# Antibody variants against bacterial nitrogen regulatory protein P-II

Target, nitrogen regulatory protein P-II: MREIENKKLLTIIAPGELQRMVVEQLKKRGIGGYTVVAASGAGTSGLRSGMLVSDSSVILYVIMSEERLREVLVDMDQFMSRGYRVKAFYQDISILPRKEAKPKSGEAVTD

Starting antibody Fv: VH: QVQLVQSGAEVKKPGASVKVSCKGSGYTFKDYIMHWVRQAPGQRLEWIGEIVPVVRFKKYNQKFKGRVTLTVDISASTAYMELSSLRSEDTAVYYCARNSEDFLFPGGFAIWGQGTLVTVSS VL: DVVMTQSPLSLPVTPGEPASISCRSSQSFLRSNGNTNLNWYLQKPGQSPQLLIYGASKLFSGVPDRFSGSGSGTDFTLKISRVEAEDVGVYYCMQDMYPLPTFGQGTKVEIK

This is the structural model for those sequences.
């Protein structure tokens, strides 16, 4: 049996039109793996930007280390500070990794 | 080099509309927030709104609510600001401006267009 | 809206001497993440504004290091260590934090 790993699950809820911006930011943080679910819903905050287009939303699920999560939470806070309707929360999870890996000490440069 | 080039000066009557264009070059147009700012004669700079081209997300100064529309044409690397129901107090130089950093951590308005004088005379 | 108040509004200077411009906001900009979105611009006669300082204290690329910014909370300062003739124009502070960007009224710097 693969050895269980402890990770963080970050859940991001955003308007569908912001999905690309969120994914690009995750890529900048070195996060290449995520799952997107189409969703719809309503919140108590309503429309504050004056934008009245579609009620579509996305939910992004991202699994990451605690170290990486801190950086991404700063990014999510910045999205909120800029007035983007983004929600983010995380949970502790246990996973079965895709492959049992024995990473070597990191190199500053690869190629 | 990075630059923003705006459309030419306009003279309008009260009640009309104006549409100012701002063409970006030397950078990836869709990746930066485009801001619009105006300066009436002898007055301070006043922010009108912003648009994020890749997602067309818009934010407006409430002072202009219902009178301003921001749009983009990504294939032409051009942003547009349309101001309707013009009044004499809308006489100003209108600027487009781009952030110095990406859309999330913008770092100030680093690149400015040359300005477009819009004159509204009765 | 956050009101930005500059002082002085007119600043006659002698080349080679230091100059200082103050900017006060009607609300504090302290955030838990440490970001302060306070920027300084120079508008030379007949020109568009140009960015000098962002993040209260970060010098924009290509701006001479005689310019510096400082401050936090509600009080911010732009300093020119040695004024040059090319530094004349109107200086603006801007906050771009919440809820929308607002500019100060400007400080006109001119050679006396």
């Amino acid at each position: 049996m693969r050895e269980i790993e402890n990770k963080k699950l970050l859940t991001i809820i955003a308007p569908g039109e912001l999905q690309r911006m969120v994914v690009e930011q995750l890529k900048k943080r070195g996060i290449g793996g995520y799952t997107v679910v189409a969703a719809s819903g309503a919140g108590t905050s309503g429309l504050r930007s004056g934008m009245l287009v579609s009620d579509s939303s996305v939910i992004l699920y991202v699994i990451m280390s605690e170290e990486r999560l801190r950086e991404v939470l700063v990014d999510m806070d910045q999205f909120m500070s800029r007035g983007y309707r983004v929600k983010a929360f995380y949970q502790d999870i246990s996973i079965l990794p895709r492959k049992e890996a024995k990473p070597k000490s990191g190199e500053a440069v690869t190629d | 080099q990075v630059q923003l080039v705006q459309s030419g000066a306009e003279v309008k009557k009260p009640g009309a509309s104006v549409k100012v264009s701002c063409k970006g070059s030397g950078y990836t147009f869709k990746d930066y927030i485009m801001h619009w700012v105006r300066q009436a004669p002898g007055q301070r700079l006043e922010w009108i709104g912003e648009i994020v081209p890749v997602v067309r997300f818009k934010k407006y100064n409430q002072k202009f609510k219902g009178r301003v529309t921001l749009t983009v044409d990504i294939s032409a690397s051009t942003a547009y600001m349309e101001l309707s129901s013009l009044r004499s107090e809308d006489t100003a130089v209108y600027y487009c401006a781009r952030n110095s950093e990406d859309f999330l951590f913008p770092g100030g308005f680093a690149i400015w267009g040359q300005g477009t004088l819009v004159t509204v005379s009765s | 809206d956050v009101v930005m108040t500059q002082s002085p509004l007119s600043l006659p200077v002698t080349p080679g001497e230091p100059a200082s411009i103050s900017c006060r906001s009607s609300q504090s900009f302290l955030r838990s993440n440490g970001n302060t979105n306070l920027n300084w611009y120079l508008q030379k006669p007949g020109q568009s504004p140009q960015l000098l300082i962002y993040g209260a204290s970060k010098l924009f690329s290509g701006v001479p290091d005689r310019f510096s910014g400082s401050g936090s909370g509600t009080d911010f300062t732009l300093k020119i260590s040695r004024v040059e003739a090319e530094d004349v124009g109107v200086y603006y502070c801007m906050q771009d934090m919440y809820p929308l960007p607002t500019f100060g009224q400007g400080t006109k710097v001119e050679i006396k």

The site lay mainly on two helical stretches of the target, Glu17 to Lys28 and Val74 to Arg82, with Gly83 and Tyr84 in the adjoining loop. Antibody residues are marked VH or VL and numbered sequentially along each chain; unmarked residues belong to the target.

All structures were predicted, and each effect came from comparing computed interfaces, not from measurement. Every candidate was built on the baseline, the best design up to that point, and judged against it.

## CDR-H2, CDR-H3 and CDR-L1

Candidate 1 combined VH Val52Ile, VH Phe57Val and VH Phe105Pro, and the prediction was essentially unchanged. Neither it nor the starting antibody could be placed reliably on the target, so there were no contacts to compare. The start remained the baseline.

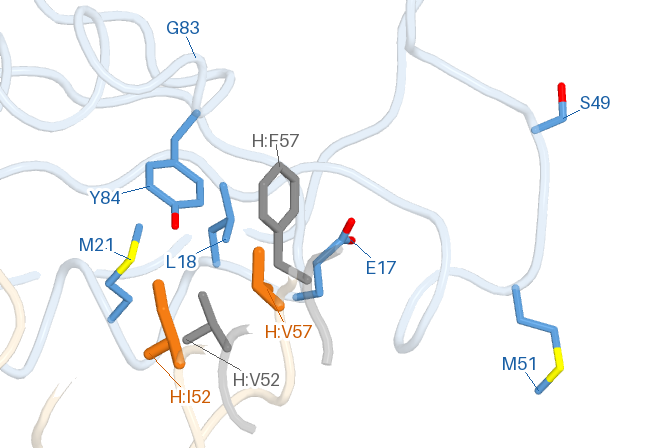
VH Phe57Val and VH Val52Ile near Leu18, Met21 and Tyr84, with old side chains in gray, new ones in orange and target residues in blue. Each close-up shows one of several predicted models, with close polar atoms joined by dashes; a bond that most other predictions lack is treated as absent in the text.

Candidate 2, with VH Lys59Asp, VH Pro106Asp and VL Arg31Lys, was disfavored by the calculation. The VH loops became more negative, but with the binding geometry uncertain before and after, the loss had no structural explanation.

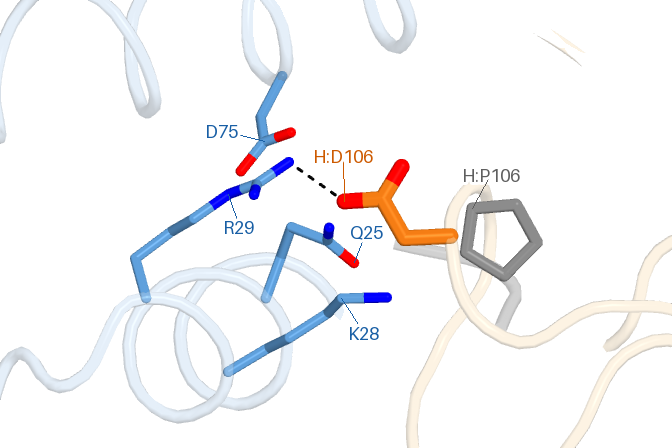
VH Pro106Asp near Gln25, Lys28, Arg29 and Asp75, with the old binder overlaid on the new pose.

Candidate 3 carried VH Phe103His alone and made no appreciable difference. A smaller, more polar ring left the antibody's position unresolved, so the result said little about what this CDR-H3 position needed.

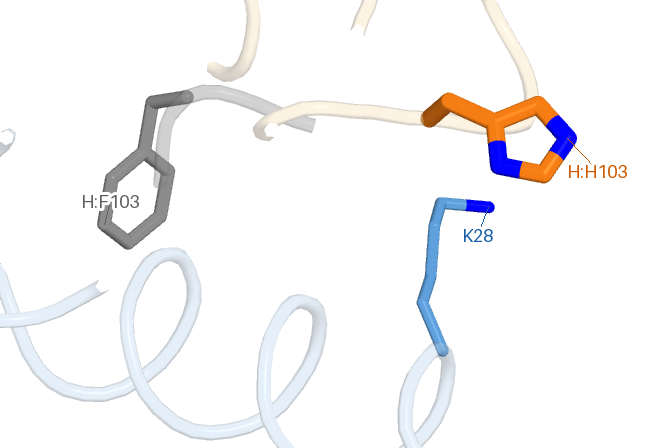
VH Phe103His beside Lys28, with the old binder overlaid on the new pose.

Candidate 4 paired VH Phe57Val with VL Ser32Leu and gave a predicted gain. A defined interface appeared, in which VH Val57 rested against Met21 and VL Leu32 grazed Asp77. A compact hydrophobic side chain may have suited the methionine, but VH Phe57Val had also been in candidate 1, and neither change was tested alone. Both entered the baseline.

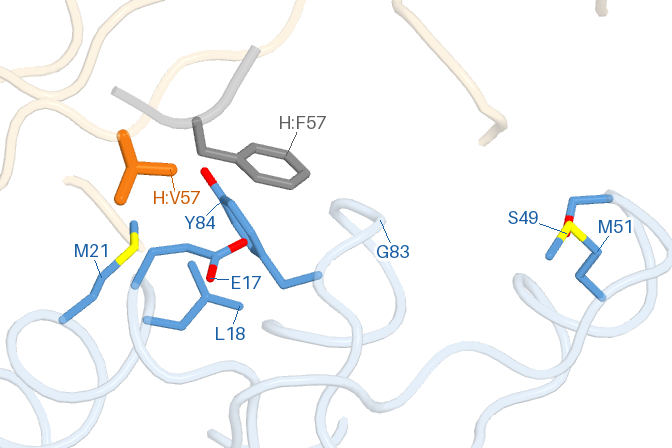
VH Phe57Val with Glu17, Leu18, Met21 and Tyr84.

## The VL loops and the VH contacts across both helices

In candidate 5, VL Asn37Ile and VL Met97Tyr brought a predicted loss. VL Asn37 had lightly touched Gln78, while VL Met97 had no consistent partner, and the new complex was poorly defined. Removing an amide beside a glutamine or adding a bulky ring might have mattered, but such sparse contacts did not settle the cause.

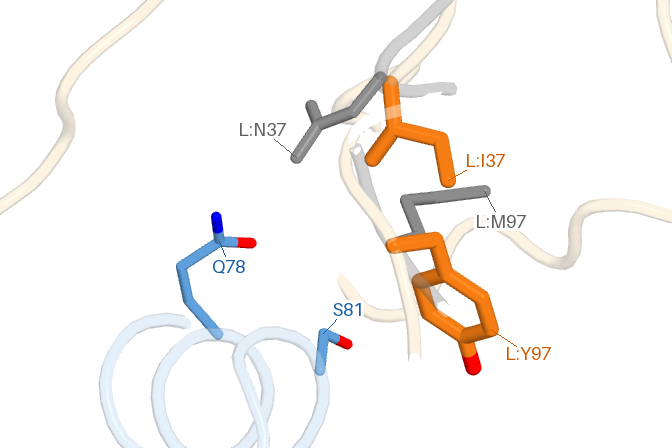
VL Asn37Ile and VL Met97Tyr near Gln78 and Ser81, with the variant overlaid on the earlier pose.

Candidate 6 introduced VH Glu50Asp, VH Phe103Met and VL Leu32Val, and the predicted loss was large. In the baseline, VH Glu50 formed a salt bridge with Arg82, the VH Phe103 ring lay across Met21, Glu24, Gln25 and Lys28, and VL Leu32 only brushed Asp77. No reliable placement survived. The shorter aspartate may have fallen short of the arginine, and flexible methionine may have been a poor substitute for a flat ring.

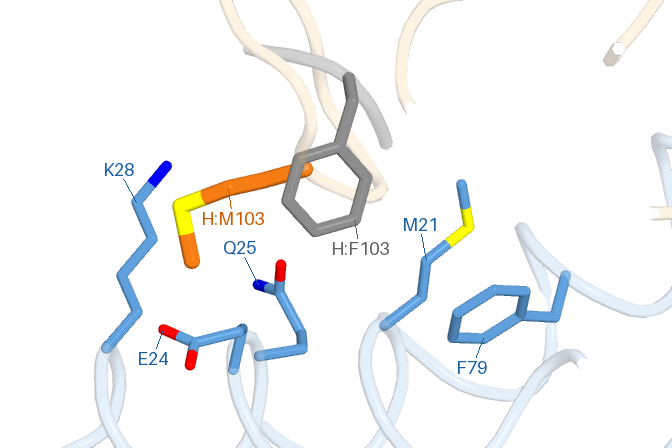
VH Phe103Met among Met21, Glu24, Gln25, Lys28 and Phe79.

Candidate 7, comprising VH Phe103Val, VH Phe105Thr and VL Met97Thr, was disfavored. It removed the VH Phe103 ring from the first helix and the VH Phe105 ring from Val74, Asp75 and Gln78 on the second; VL Met97 had no steady contact to lose. The docking became uncertain, possibly because the small branched replacements covered too little surface.

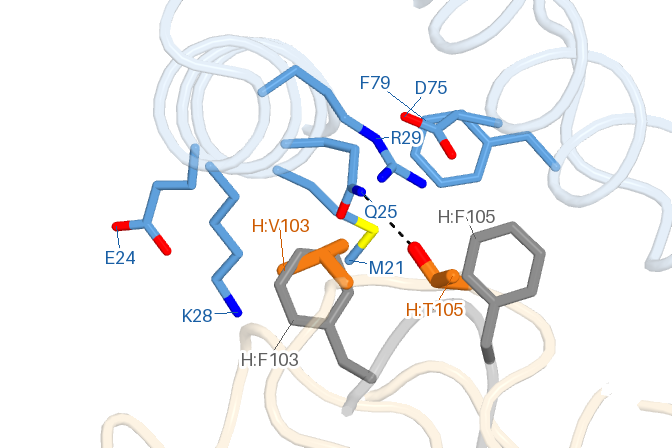
VH Phe103Val and VH Phe105Thr near Met21, Gln25, Lys28, Asp75 and Phe79.

## CDR-H2 beside Arg20 and Met21

Candidate 8 changed only VH Val54Leu and was favored by the calculation. The backbone hydrogen bond to Arg20 persisted, and the longer side chain now reached Arg20, Met21 and Glu24. Charged residues have nonpolar stems, and leucine probably helped by covering these along with the methionine.

Elsewhere, VH Val57 moved from Met21 to Glu17, VH Phe103 exchanged Lys28 for Phe79, and VH Asp102 gained a salt bridge with Lys28. This design became the baseline.

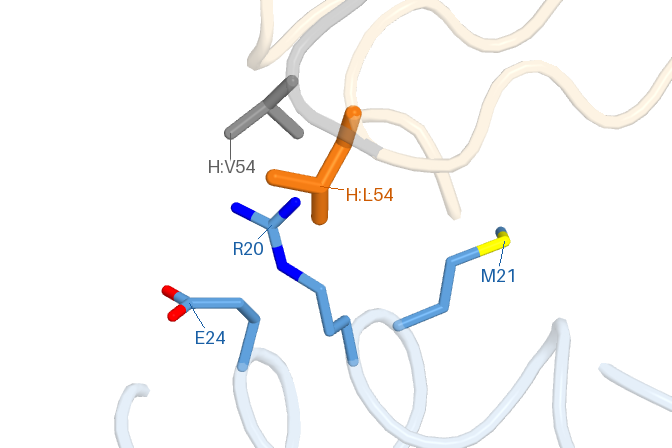
VH Val54Leu beside Arg20, Met21 and Glu24.

## CDR-H3 between the helices

Candidate 9 combined VH Asn99Asp, VH Leu104Phe and VL Arg31Gly, with a large predicted loss. VH Leu104 had sat among Gln25, Asp75, Gln78 and Phe79, its backbone hydrogen-bonded to Gln78. VL Arg31 had made a salt bridge with Asp77 and a hydrogen bond to Ser81, whereas VH Asn99 had no stable contact. The pose became unreliable, perhaps because glycine could not replace the arginine's polar interactions, though the VH changes may have contributed.

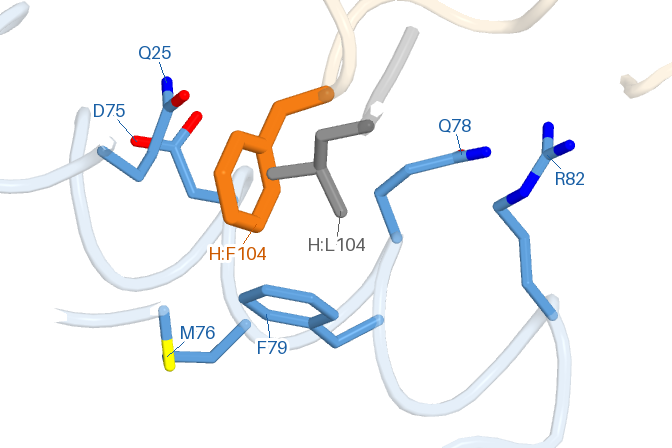
VH Leu104Phe among Gln25, Asp75, Gln78 and Phe79.

Candidate 10 carried VH His35Leu, VH Leu54Pro and VH Leu104Lys, and the calculation strongly disfavored it. No dependable complex emerged. VH His35 had only skimmed Arg82, making the other changes likelier causes. Proline could have distorted the CDR-H2 backbone that bonded to Arg20, and lysine brought a charge where leucine had met Phe79.

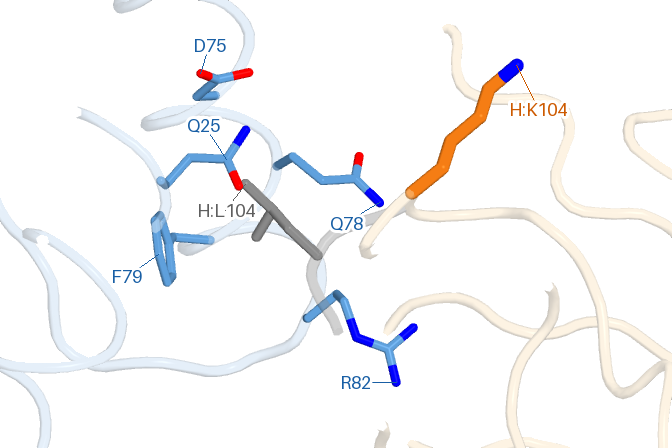
VH Leu104Lys near Gln25, Asp75, Gln78 and Phe79, with the variant overlaid on the earlier pose.

VH Leu54Tyr, VH Phe103Ile and VH Leu104Ser made up candidate 11, a large predicted loss. The old side chains had formed a nonpolar surface running from Arg20 and Met21 to Phe79, and without them the antibody had no clear placement. Serine may have left a gap between the helices, while tyrosine and isoleucine may have fitted poorly around Met21.

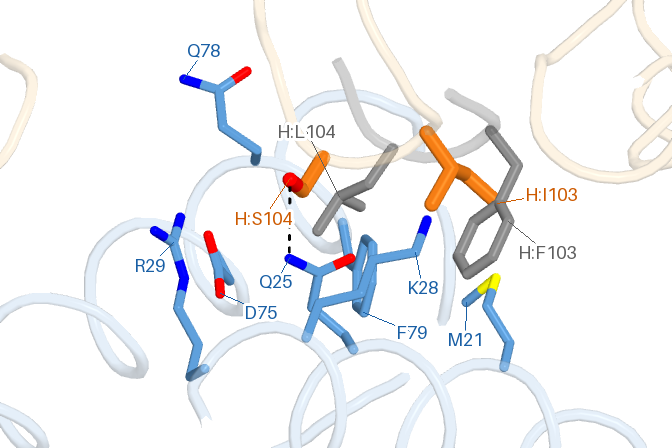
VH Leu104Ser and VH Phe103Ile near Met21, Gln25, Asp75, Gln78 and Phe79.

Candidate 12 joined VH Phe103Ile to VL Arg31Tyr and VL Asn33Arg and was heavily disfavored. It replaced the ring lying against Met21, Glu24 and Phe79, together with the CDR-L1 side chains that engaged Asp77 by salt bridge and hydrogen bond. The geometry was again unresolved, suggesting that a nearby arginine was not enough to make up for what was removed.

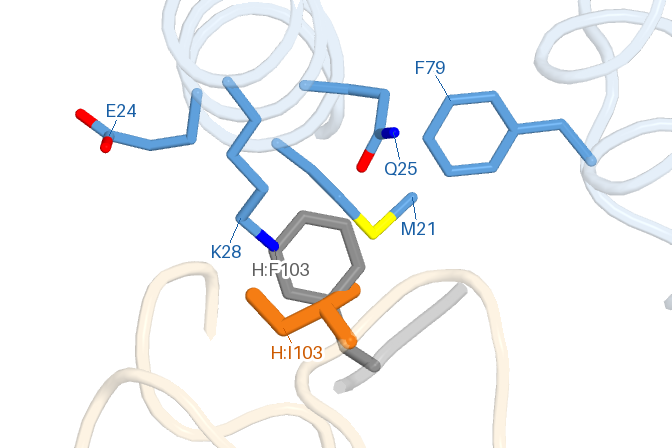
VH Phe103Ile among Met21, Glu24, Gln25, Lys28 and Phe79.

Candidate 13 combined VH Val52Ile, VH Phe105Pro and VH Pro106Thr, with a large predicted gain. VH Ile52 kept Met21 and reached Tyr84. VH Pro105 nestled against Gln78, Phe79 and Arg82, further along the helix than the phenylalanine had been. VH Thr106 gave up the old proline's contact with Arg82 to touch and hydrogen-bond to Gln78, whose amide suits a polar partner.

Nearby, VH Glu50 gained a hydrogen bond to Tyr84, while Lys28 gained a salt bridge with VH Glu101 and a hydrogen bond to the VH Asp102 backbone. VH Leu54 lost Glu24, and VH Lys59 lost both its bond to the Arg82 backbone and its closeness to that like charge.

Moving the proline plausibly reshaped CDR-H3. VH Val52Ile and VH Phe105Pro had appeared in candidate 1 without benefit, but on a different background, so no single change could be credited. All three were carried forward.

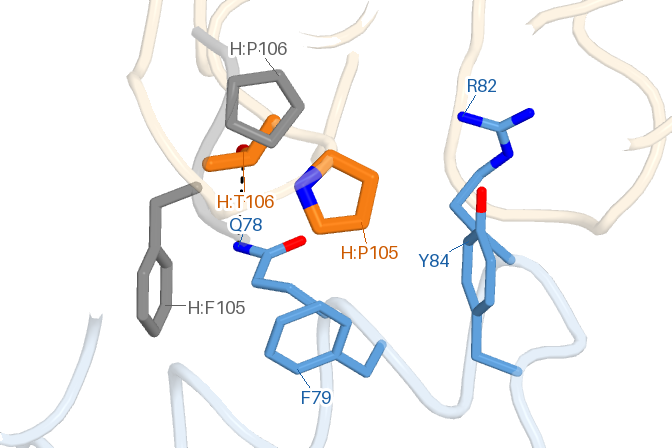
VH Phe105Pro and VH Pro106Thr near Gln78, Phe79, Arg82 and Tyr84, with the old binder overlaid on the new pose.

With VH Ile52Leu, VH Leu104Tyr and VL Pro99Met, candidate 14 came out level with the baseline and was not kept. VH Tyr104 retained leucine's neighbors and added hydrogen bonds to Asp75 and Gln78, but VH Leu52 lost Tyr84. VL Met99 stayed against Arg82, lost Gly83 and shifted its backbone hydrogen bond from Arg82 to Ser81. VH Leu54 and VH Val55 also left Met21, so lost packing may have offset the new bonds.

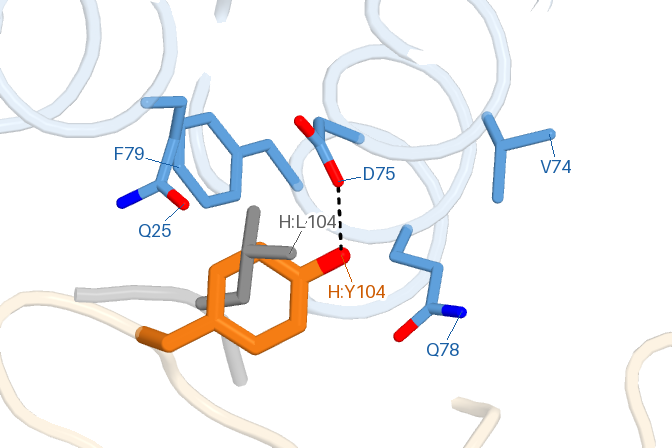
VH Leu104Tyr among Gln25, Val74, Asp75, Gln78 and Phe79.

## The Met21 face and the Gln78 edge

Candidate 15, bearing VH Val57Phe, VH Phe103Lys and VL Asn37Thr, was strongly disfavored by the calculation. VH Val57 had touched Glu17 and Leu18, VH Phe103 had stretched from Met21 to Lys28, and VL Asn37 had hydrogen-bonded to Gln78. The variant could not be placed with confidence. Crowding near Leu18, repulsion from Lys28 and threonine's shorter reach were all possible causes.

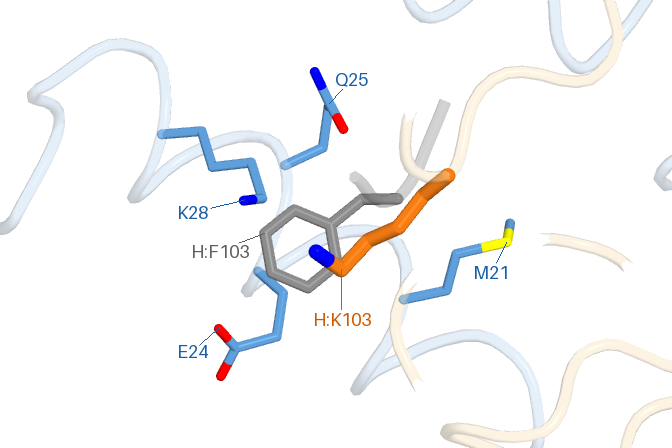
VH Phe103Lys beside Met21, Glu24, Gln25 and Lys28.

In candidate 16, VH Leu54Val, VH Phe103Tyr and VL Asn35Pro produced a large predicted loss. The complex remained defined, but contact thinned on both helices. VH Val54 kept Arg20 and lost Met21, while VH Tyr103 kept Met21 and Glu24 and lost Gln25 and Lys28. VL Pro35, which cannot donate hydrogen bonds, merely touched Gln78, whereas asparagine had bonded to Asp77 and Gln78. VH Val55 also parted from Met21, and VL Asn33 from Asp77.

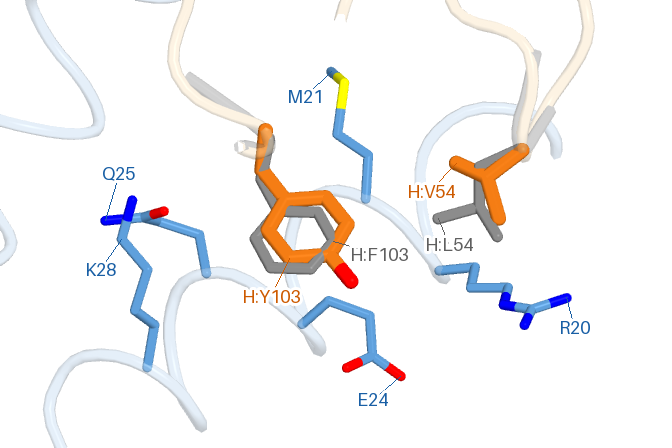
VH Phe103Tyr and VH Leu54Val near Arg20, Met21, Glu24, Gln25 and Lys28.

Candidate 17 introduced VH Ile33Phe, VH Val57Ala and VH Asp102Lys, and the calculation favored it. VH Phe33 reached Met21 and Tyr84, where isoleucine had made no lasting contact. VH Ala57 only brushed Leu18 and Tyr84, giving up valine's packing with Glu17 and Leu18. VH Lys102 lost the salt bridge and packing with Lys28 but kept the backbone hydrogen bond.

VH Trp47 settled against Arg82, and VH Glu50 against Arg82 and Tyr84, while VH Ile52 left Tyr84 and VH Phe103 left Met21. The new ring, well suited to methionine and tyrosine, may have outweighed the lost charge pair, although it was not tested alone. All three changes were kept.

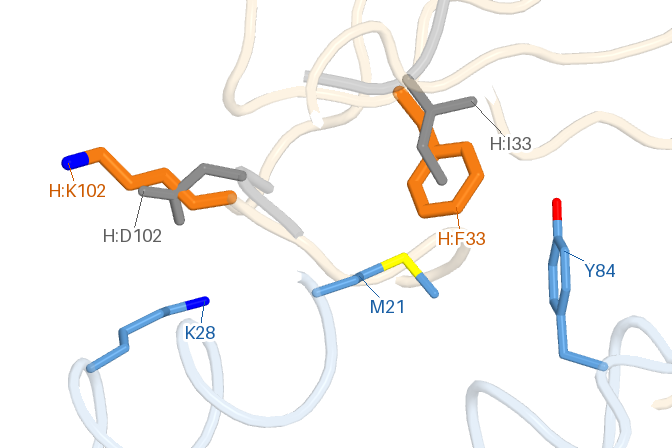
VH Asp102Lys and VH Ile33Phe with Met21, Lys28 and Tyr84.

## The whole interface

Candidate 17 was the best design overall, with a confidently modelled interface and a large predicted gain over the start. It carried VH Ile33Phe, VH Val52Ile, VH Val54Leu, VH Phe57Ala, VH Asp102Lys, VH Phe105Pro, VH Pro106Thr and VL Ser32Leu.

Final sequence: VH: QVQLVQSGAEVKKPGASVKVSCKGSGYTFKDYFMHWVRQAPGQRLEWIGEIIPLVRAKKYNQKFKGRVTLTVDISASTAYMELSSLRSEDTAVYYCARNSEKFLPTGGFAIWGQGTLVTVSS VL: DVVMTQSPLSLPVTPGEPASISCRSSQSFLRLNGNTNLNWYLQKPGQSPQLLIYGASKLFSGVPDRFSGSGSGTDFTLKISRVEAEDVGVYYCMQDMYPLPTFGQGTKVEIK

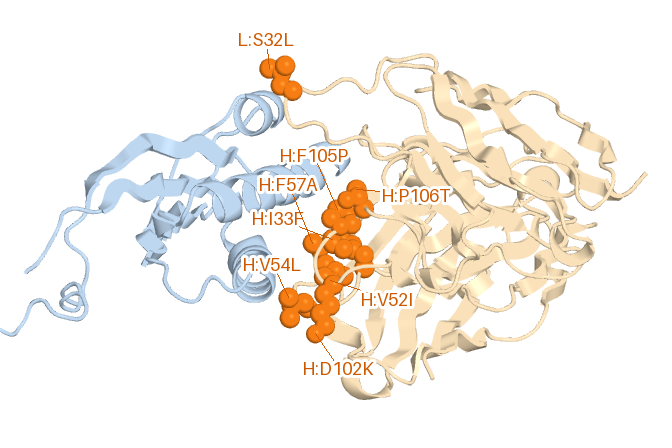
The final complex, with the target in pale blue, the antibody in pale orange and side chains that differ from the start as orange spheres.

Around Met21 and Tyr84, the predictions favored hydrophobic cover from VH Phe33, VH Ile52, VH Leu54 and VH Val55, with a small residue at VH position 57. Only the advantage of leucine over valine at VH position 54 was shown in isolation.

In CDR-H3, they favored the VH Phe103 ring along the first helix, VH Leu104 between the helices, and VH Pro105 followed by polar VH Thr106 at Gln78. Tyrosine at VH position 104 was tolerated in one combination.

The target's charged and polar residues were paired with complementary side chains: acidic VH Glu50 and VL Asp96 at Arg82, VH Glu101 at Lys28, basic VL Arg31 at Asp77, and the amides of VL Asn33, VL Asn35 and VL Asn37 along Asp77 and Gln78.

Once an interface had formed, the calculation disfavored every candidate that replaced VH Phe103, put phenylalanine, lysine or serine at VH position 104, shortened VH Glu50, replaced VH Leu54 or removed those polar CDR-L1 side chains. These changes always came with others, so the predictions argued for avoiding them without establishing the cost of each.